# A helical minibinder against a rotifer VCBS repeat protein

The surface covered by this binder is a patch of strands and loops on a VCBS repeat-containing protein from Bdelloidea, where exposed phenylalanines lie among acidic and small polar residues. The binder is a 91-residue miniprotein. All structures and binding effects described here come from computation, and none has been measured.

Target sequence: MGIFLSYGNGSFALQKTYATGSSPRSIASGDFNNDTILDIVVANSGSDSVSVLFGYSNGSFSNQTTFTTGFESEPYTVAVGHFNKDIFLDIVVVDYGLSNVYVFLGYGNGTFVGESAFTLGFGSSPISLAVADLNNDKQLDFAVVNEGTDNLKILLETC

Starting binder: QLRDRAKDVADTTDNPDVKKLVKLFFKLSDKYNNPTSTNAEILDAAKETAKQLKKIAKEYRKDGSLSPKTLEVLGDVALETFHMQPAALHQ

Co-folded model of the target and the binder:
Amino acid sequence: MGIFLSYGNGSFALQKTYATGSSPRSIASGDFNNDTILDIVVANSGSDSVSVLFGYSNGSFSNQTTFTTGFESEPYTVAVGHFNKDIFLDIVVVDYGLSNVYVFLGYGNGTFVGESAFTLGFGSSPISLAVADLNNDKQLDFAVVNEGTDNLKILLETC
Amino acid sequence: QLRDRAKDVADTTDNPDVKKLVKLFFKLSDKYNNPTSTNAEILDAAKETAKQLKKIAKEYRKDGSLSPKTLEVLGDVALETFHMQPAALHQ
């Protein structure tokens, strides 16, 4: 992972590179430990895992902490959001290999537990996901692009 | 229920890779439900089941030959295979 800091004029300076897992494919940002500093999550498709790196106020990051996404998952996409009724930021992962979605619920201290999982349909081979309130019910929903079935699938959270 | 649906698919399919997957899933399910199984035994069975699922997913992307019934069962097997992996994988 490369970190570039802006001068504020469209120019950027490389500050540092950070190790991830194998074949990283997606990156997202959020505050996972409630220190008001943005952290980074990366999907490692080659090592069936995600990496979390905690930010510091000087623009540097911690070494990675890895979480497995299951054997042969090949995670292609990560996104962040609040998917339960607490204030702690969560991670959603798209499993390209086995066509699942995993939700890792945050504790607000940089750790995650209590995965929810659901299938997108075998052979969907999902590659990308967007998180938004798609039906104005104040719950975050998913839009998933499936390479294997050449379609868009909408997953609405229900109260 | 999933075991019965998976057996029906294995008995009716012409696809030898699908038949092999169902055997691997039954081995995994039996180890998972046996209180004397070690986490290492369950992980090994889950890994073999996941490898076979991925093989079938790659074949389907190329030729699209699986029936809707088979696809539904394979999706449910993939989800159960993730859930059967010991909690150490979900930290």

The binder's helix 3 runs from target F71 past E72 and E74 to F122. Helix 4 also touches both phenylalanines and covers the strand residues T68, Y102, A117 and F118. Substitutions always refer to the binder. Each candidate is compared with the parent sequence, the best design so far, and its substitutions are discarded unless it becomes the new parent.

## 1. A57W + L79I + Q91D

Binder A57 rests on target F122, L79 lies against A117 and F118, and Q91 only grazes the target. The combination is predicted to impair binding. W57 extends to target G123 and S125, and I79 adds N100 and T119, while binder F82 loses G70. The bulky tryptophan may shift the helices, so that broader contact brings a poorer fit.

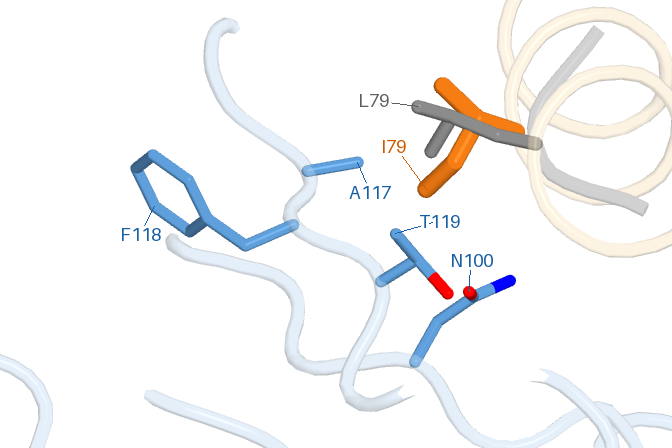
L79I is shown with target N100, A117, F118 and T119, with the old side chain gray, the new one orange and target residues blue. Dashes in these pictures mark polar contacts in a single prediction; the text follows the consensus of the predictions, so the two can differ.

## 2. L53M + L89Y + Q91D

Binder L53 contacts target F122, L89 covers T68 and F71, and Q91 is peripheral. This candidate ranks lower. M53 adds target L98, Y89 hydrogen-bonds to T68, and D91 has no lasting contact. These changes do not explain the decline.

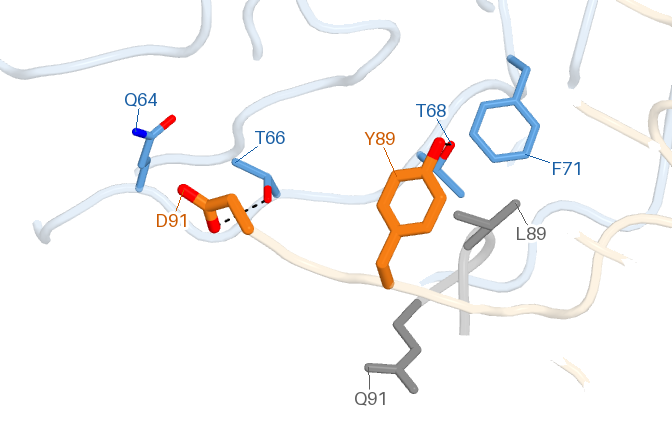
L89Y and Q91D appear with target Q64, T66, T68 and F71, the old binder superimposed on the new pose.

## 3. A50K + L53Y

Binder A50 sits against target F71 and E72, one helical turn from L53 on F122. Enlarging both is expected to hurt badly. No reliable binding arrangement emerges, perhaps because this face of helix 3 lies too close to the target to accommodate them.

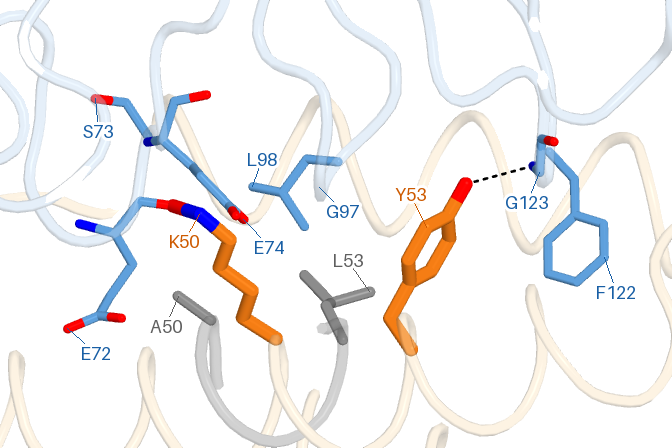
A50K and L53Y are drawn with target E72, E74, L98 and F122.

## 4. L71V + F82Y

Binder L71 touches target F122, and F82 lies over T69, G70, Y102 and A117. The pair is predicted to be harmless, with no clear gain. V71 still reaches F122, while Y82 gives up T69 and hydrogen-bonds to target E115. An exposed hydrogen bond may add little because water competes for both partners.

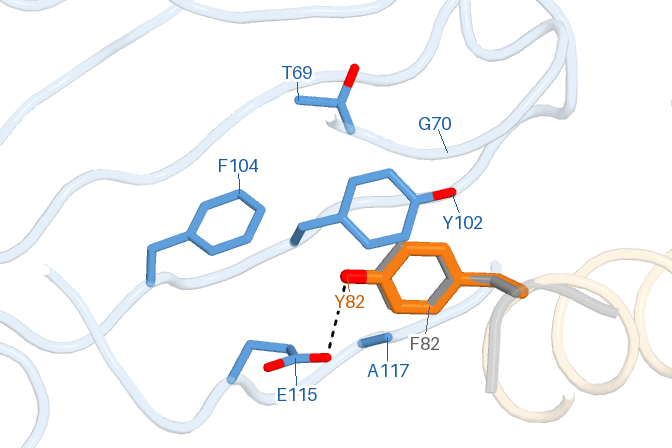
F82Y is shown among target T69, G70, Y102, E115 and A117.

## 5. K54R + F82Y

Binder K54 forms salt bridges with target E72 and E74, and F82 covers the patch around Y102. Together the substitutions are predicted to improve binding, and this becomes the parent sequence.

R54 keeps the bridge to E74 and lies against target E72, G97 and L98. Y82 again bonds to E115, and binder R61 trades its hydrogen bond to S125 for a bridge to E147. Arginine's flat guanidinium group can pack while pairing with an acid. It is the likelier contributor, given candidate 4, though neither substitution is tested alone.

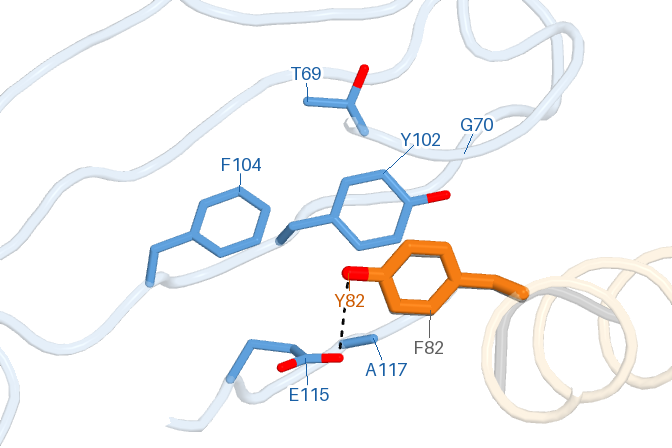
F82Y appears with target T69, G70, Y102, F104, E115 and A117.

## 6. A50Q + K51E

Binder A50 contacts target F71 and E72, and K51 also touches E72. The changes are predicted to destabilize the complex severely. Q50 makes only glancing contact, E51 brings a negative charge near E72, and binder A46 leaves F71. Crowding and repulsion could both be responsible.

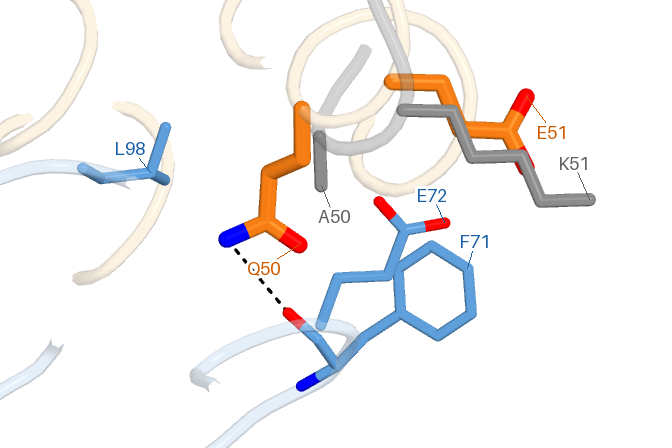
A50Q and K51E are shown with target F71, E72 and L98.

## 7. K47R + K51R

Binder K47 lies along target F71, and K51 along E72. The candidate ranks level with the parent sequence. Both arginines preserve those contacts, and R51 adds a salt bridge to E72. Either long, basic side chain apparently suits these positions.

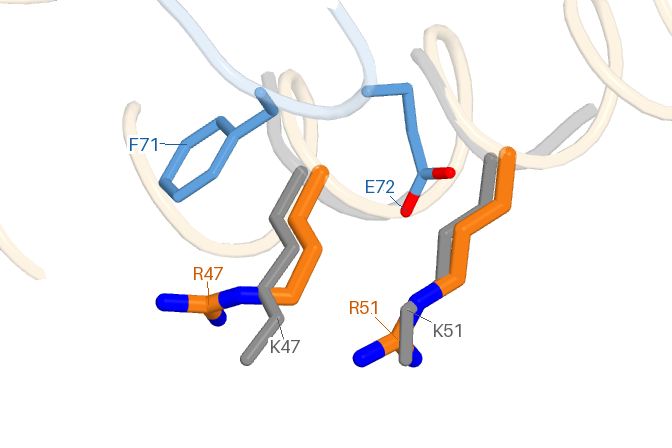
K47R and K51R are drawn beside target F71 and E72.

## 8. K51A + L53V

Binder K51 meets target E72, and L53 meets F122. Shortening both is predicted to be very harmful. A51 and V53 keep those partners and V53 adds target L98, but binder A46 loses F71. Removing a positive charge near E72 may be costly, as may valine's weaker preference for helices.

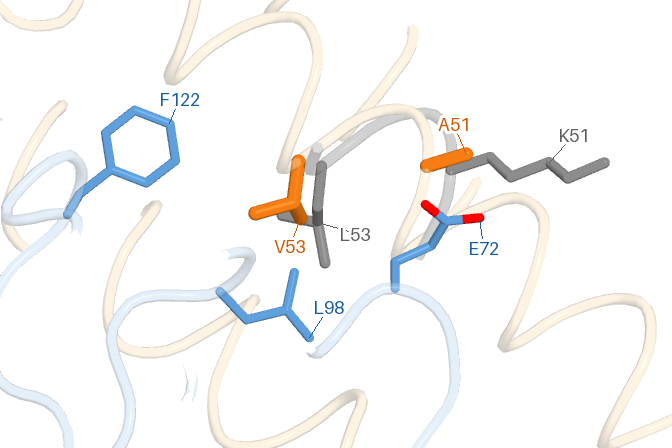
K51A and L53V appear with target E72, L98 and F122.

## 9. L74M + Q85G

Binder L74 contacts target F122, while Q85 lies against F71 and hydrogen-bonds to its backbone. This candidate ranks far lower, and its placement on the target is uncertain. Glycine cannot supply that side-chain bond and tends to loosen helices, although methionine may share the blame.

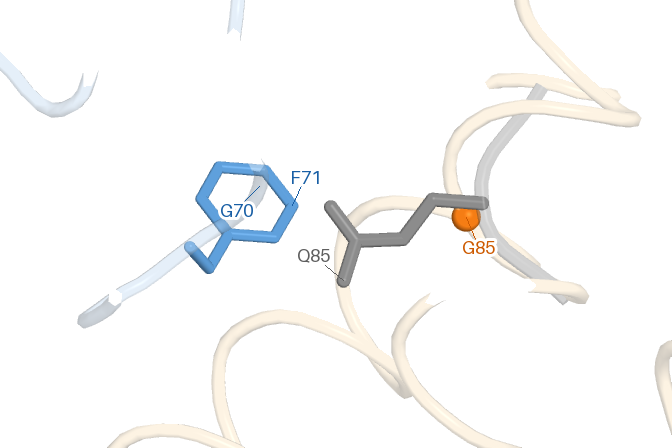
Q85G is shown near target G70 and F71, with the variant superimposed on the earlier design's pose.

## 10. R54Q + L79P

Binder R54 bridges to target E74, and L79 covers A117 and F118. A large loss of binding is predicted. The model finds no dependable pose. Glutamine removes the charge, and proline, lacking a backbone amide hydrogen, probably disrupts helix 4.

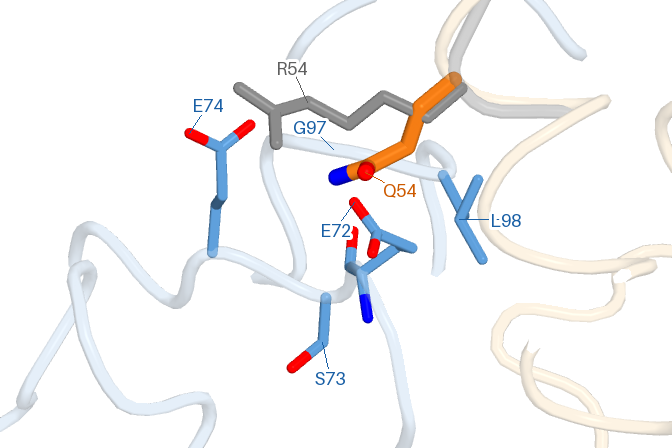
R54Q is drawn with target E72, E74, G97 and L98, the variant overlaid on the earlier design's pose.

## 11. K47E + L53V + A78V

Binder K47 touches target F71, L53 touches F122, and A78 merely brushes L98 and N100. The set is expected to hurt greatly. E47 stays on F71 and both valines contact L98 and F122, while binder L79 loses F118. An added acid near an acidic loop and two β-branched residues within helices are plausible liabilities.

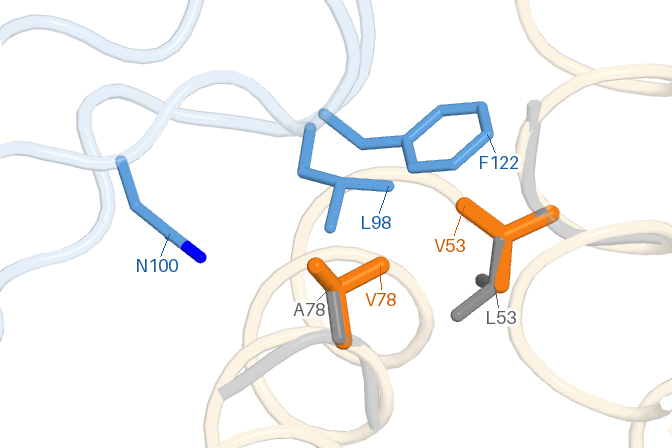
A78V and L53V are shown with target L98, N100 and F122.

## 12. R54K + A57H

Binder R54 spans target E72, G97 and L98 and pairs with E74, while A57 rests on F122. The substitutions are predicted to impair binding. K54 retains only E72, now through a salt bridge. H57 hydrogen-bonds to target S125 and the G97 backbone, but binder K62 loses its bridge to D150 and Y82 its bond to E115. The new bonds apparently fail to repay these losses.

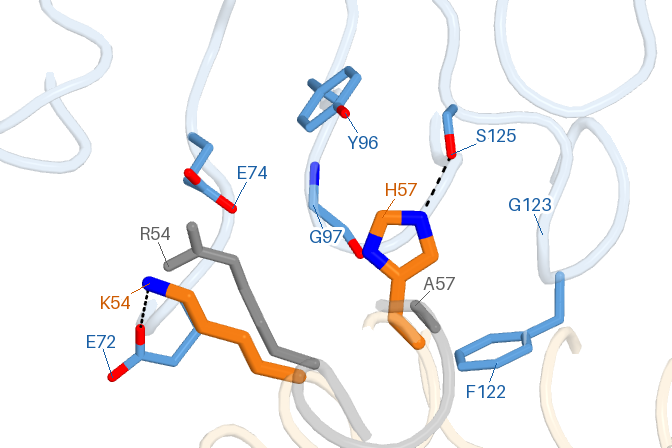
R54K and A57H appear with target E72, E74, G97, F122 and S125.

## 13. L21Q + K47R + P86M

Binder K47 lies on target F71, whereas L21 in helix 2 and P86 in helix 4 have no persistent target contact. This candidate is predicted to stabilize the complex and becomes the parent sequence.

M86 reaches target T68, R47 stays on F71, and Q21 remains off the interface. Binder Q85 gains G70, although Y82 loses T69 and its bond to E115. Replacing proline may regularize helix 4 while adding nonpolar contact, but the three effects cannot be separated.

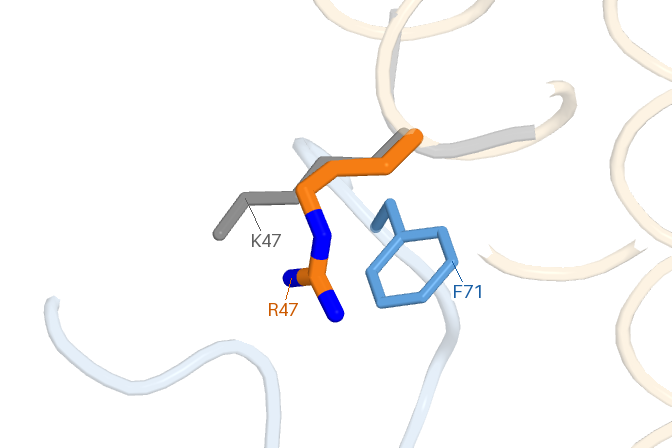
K47R is shown against target F71.

## 14. L71A + Q85E

Binder L71 contacts target F122, and Q85 touches G70 and F71, bonding to the latter's backbone. The pair is predicted to be harmful. E85 preserves these interactions, but A71 scarcely reaches F122. Alanine may be too short where valine sufficed, and the added negative charge may also be unfavorable.

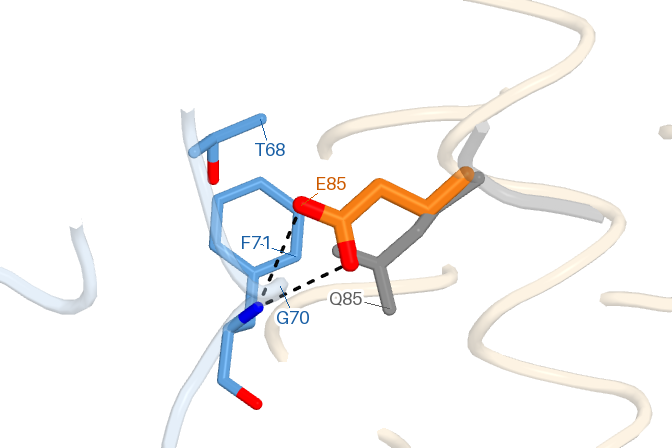
Q85E is drawn with target T68, G70 and F71.

## 15. L53Y + K62L

Binder L53 lies on target F122. K62, in the loop after helix 3, bridges to target D150, touches G148 and hydrogen-bonds to the E147 backbone. The candidate ranks lower. Y53 adds L98 and a bond to the G123 backbone, but binder A46 and A50 leave F71, and L62 touches only T149. The larger ring may displace helix 3, while leucine forfeits the loop's polar attachment.

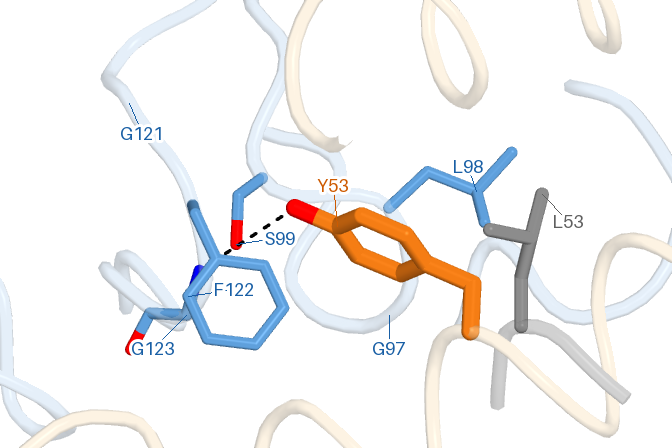
L53Y appears with target L98, F122 and G123.

## 16. A46F + A57S + L71H

Binder A46 contacts target F71, while A57 and L71 contact F122. These substitutions are predicted to impair binding sharply. F46 stays on F71, and S57 and H71 hydrogen-bond to the backbones of G123 and F122, respectively. Binder L79 loses N100 and F118, and Y82 loses G70. Polar groups may suit the F122 ring poorly, and F46 may crowd the interface.

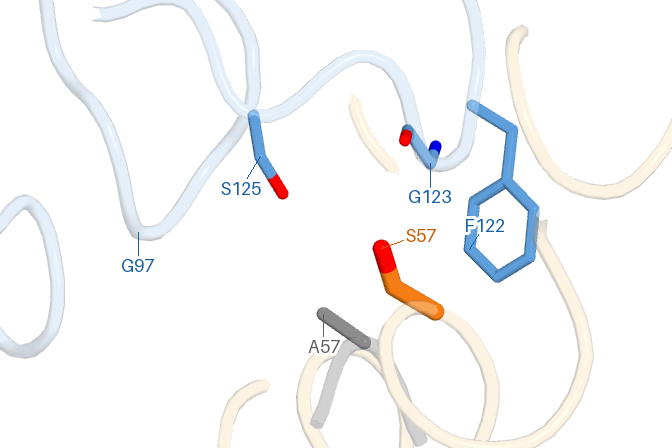
A57S is shown with target G97, F122, G123 and S125.

## 17. R54K + A57G + R61I

Binder R54 bridges to target E74 and touches E72 and G97, A57 rests on F122, and R61 bonds to Y96 and pairs with E147. The combination is expected to hurt. K54 bridges to E72 and E74 but leaves G97, G57 hardly reaches F122, and I61 settles on F122 and G123. Binder K62 loses D150 and L71 loses F122. Weaker loop attachment and thinner packing probably combine.

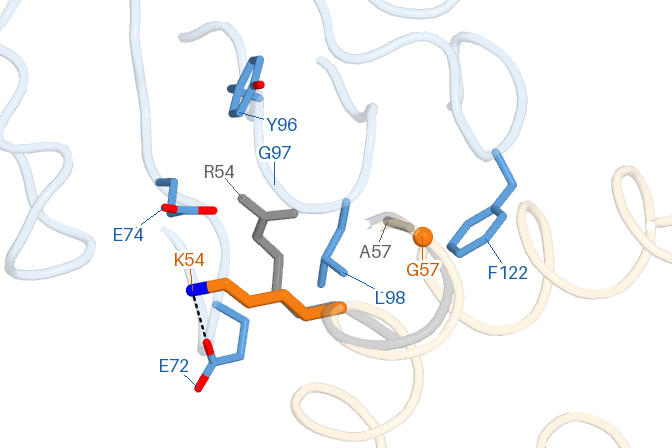
R54K and A57G are drawn with target E72, E74, G97 and F122.

## What the target asks of a binder

The best design is candidate 13, carrying L21Q + K47R + K54R + F82Y + P86M. It ranks far higher than the starting binder, and its interface is modelled with confidence.

Final binder: QLRDRAKDVADTTDNPDVKKQVKLFFKLSDKYNNPTSTNAEILDAARETAKQLRKIAKEYRKDGSLSPKTLEVLGDVALETYHMQMAALHQ

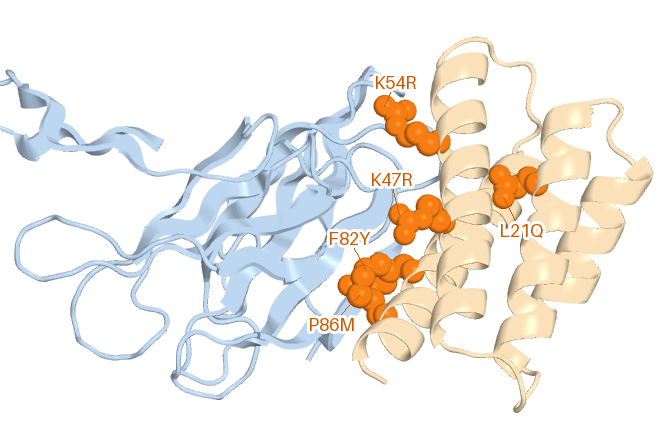
The final complex is shown with the target pale blue, the binder pale orange and the side chains that differ from the start as orange spheres.

The predictions favor close, largely nonpolar packing around two target phenylalanines. F71 is covered by binder L43, A46, A50 and the long chain of R47, with Q85 bonding to its backbone. F122 is enclosed by binder L53, I56, A57, L71 and L74. Alanine at 50 and 57 and leucine at 53 are preferred, since every candidate that changes them ranks lower, though always with other substitutions present. Position 71 appears to tolerate valine.

The target's acidic residues favor basic partners: lysine or arginine at binder position 51 beside E72, R54 against E74, R61 against E147 and K62 against D150. Across the target's strands, the favored helix 4 presents leucine at 79, an aromatic ring at 82 and methionine at 86.

The predictions argue against bulk at the close-fitting alanines, acids near target E72, polar or shortened side chains around F122, and proline or glycine within the binding helices. Extra hydrogen bonds alone are a poor guide, as several lower-ranking candidates gain them while losing contacts elsewhere.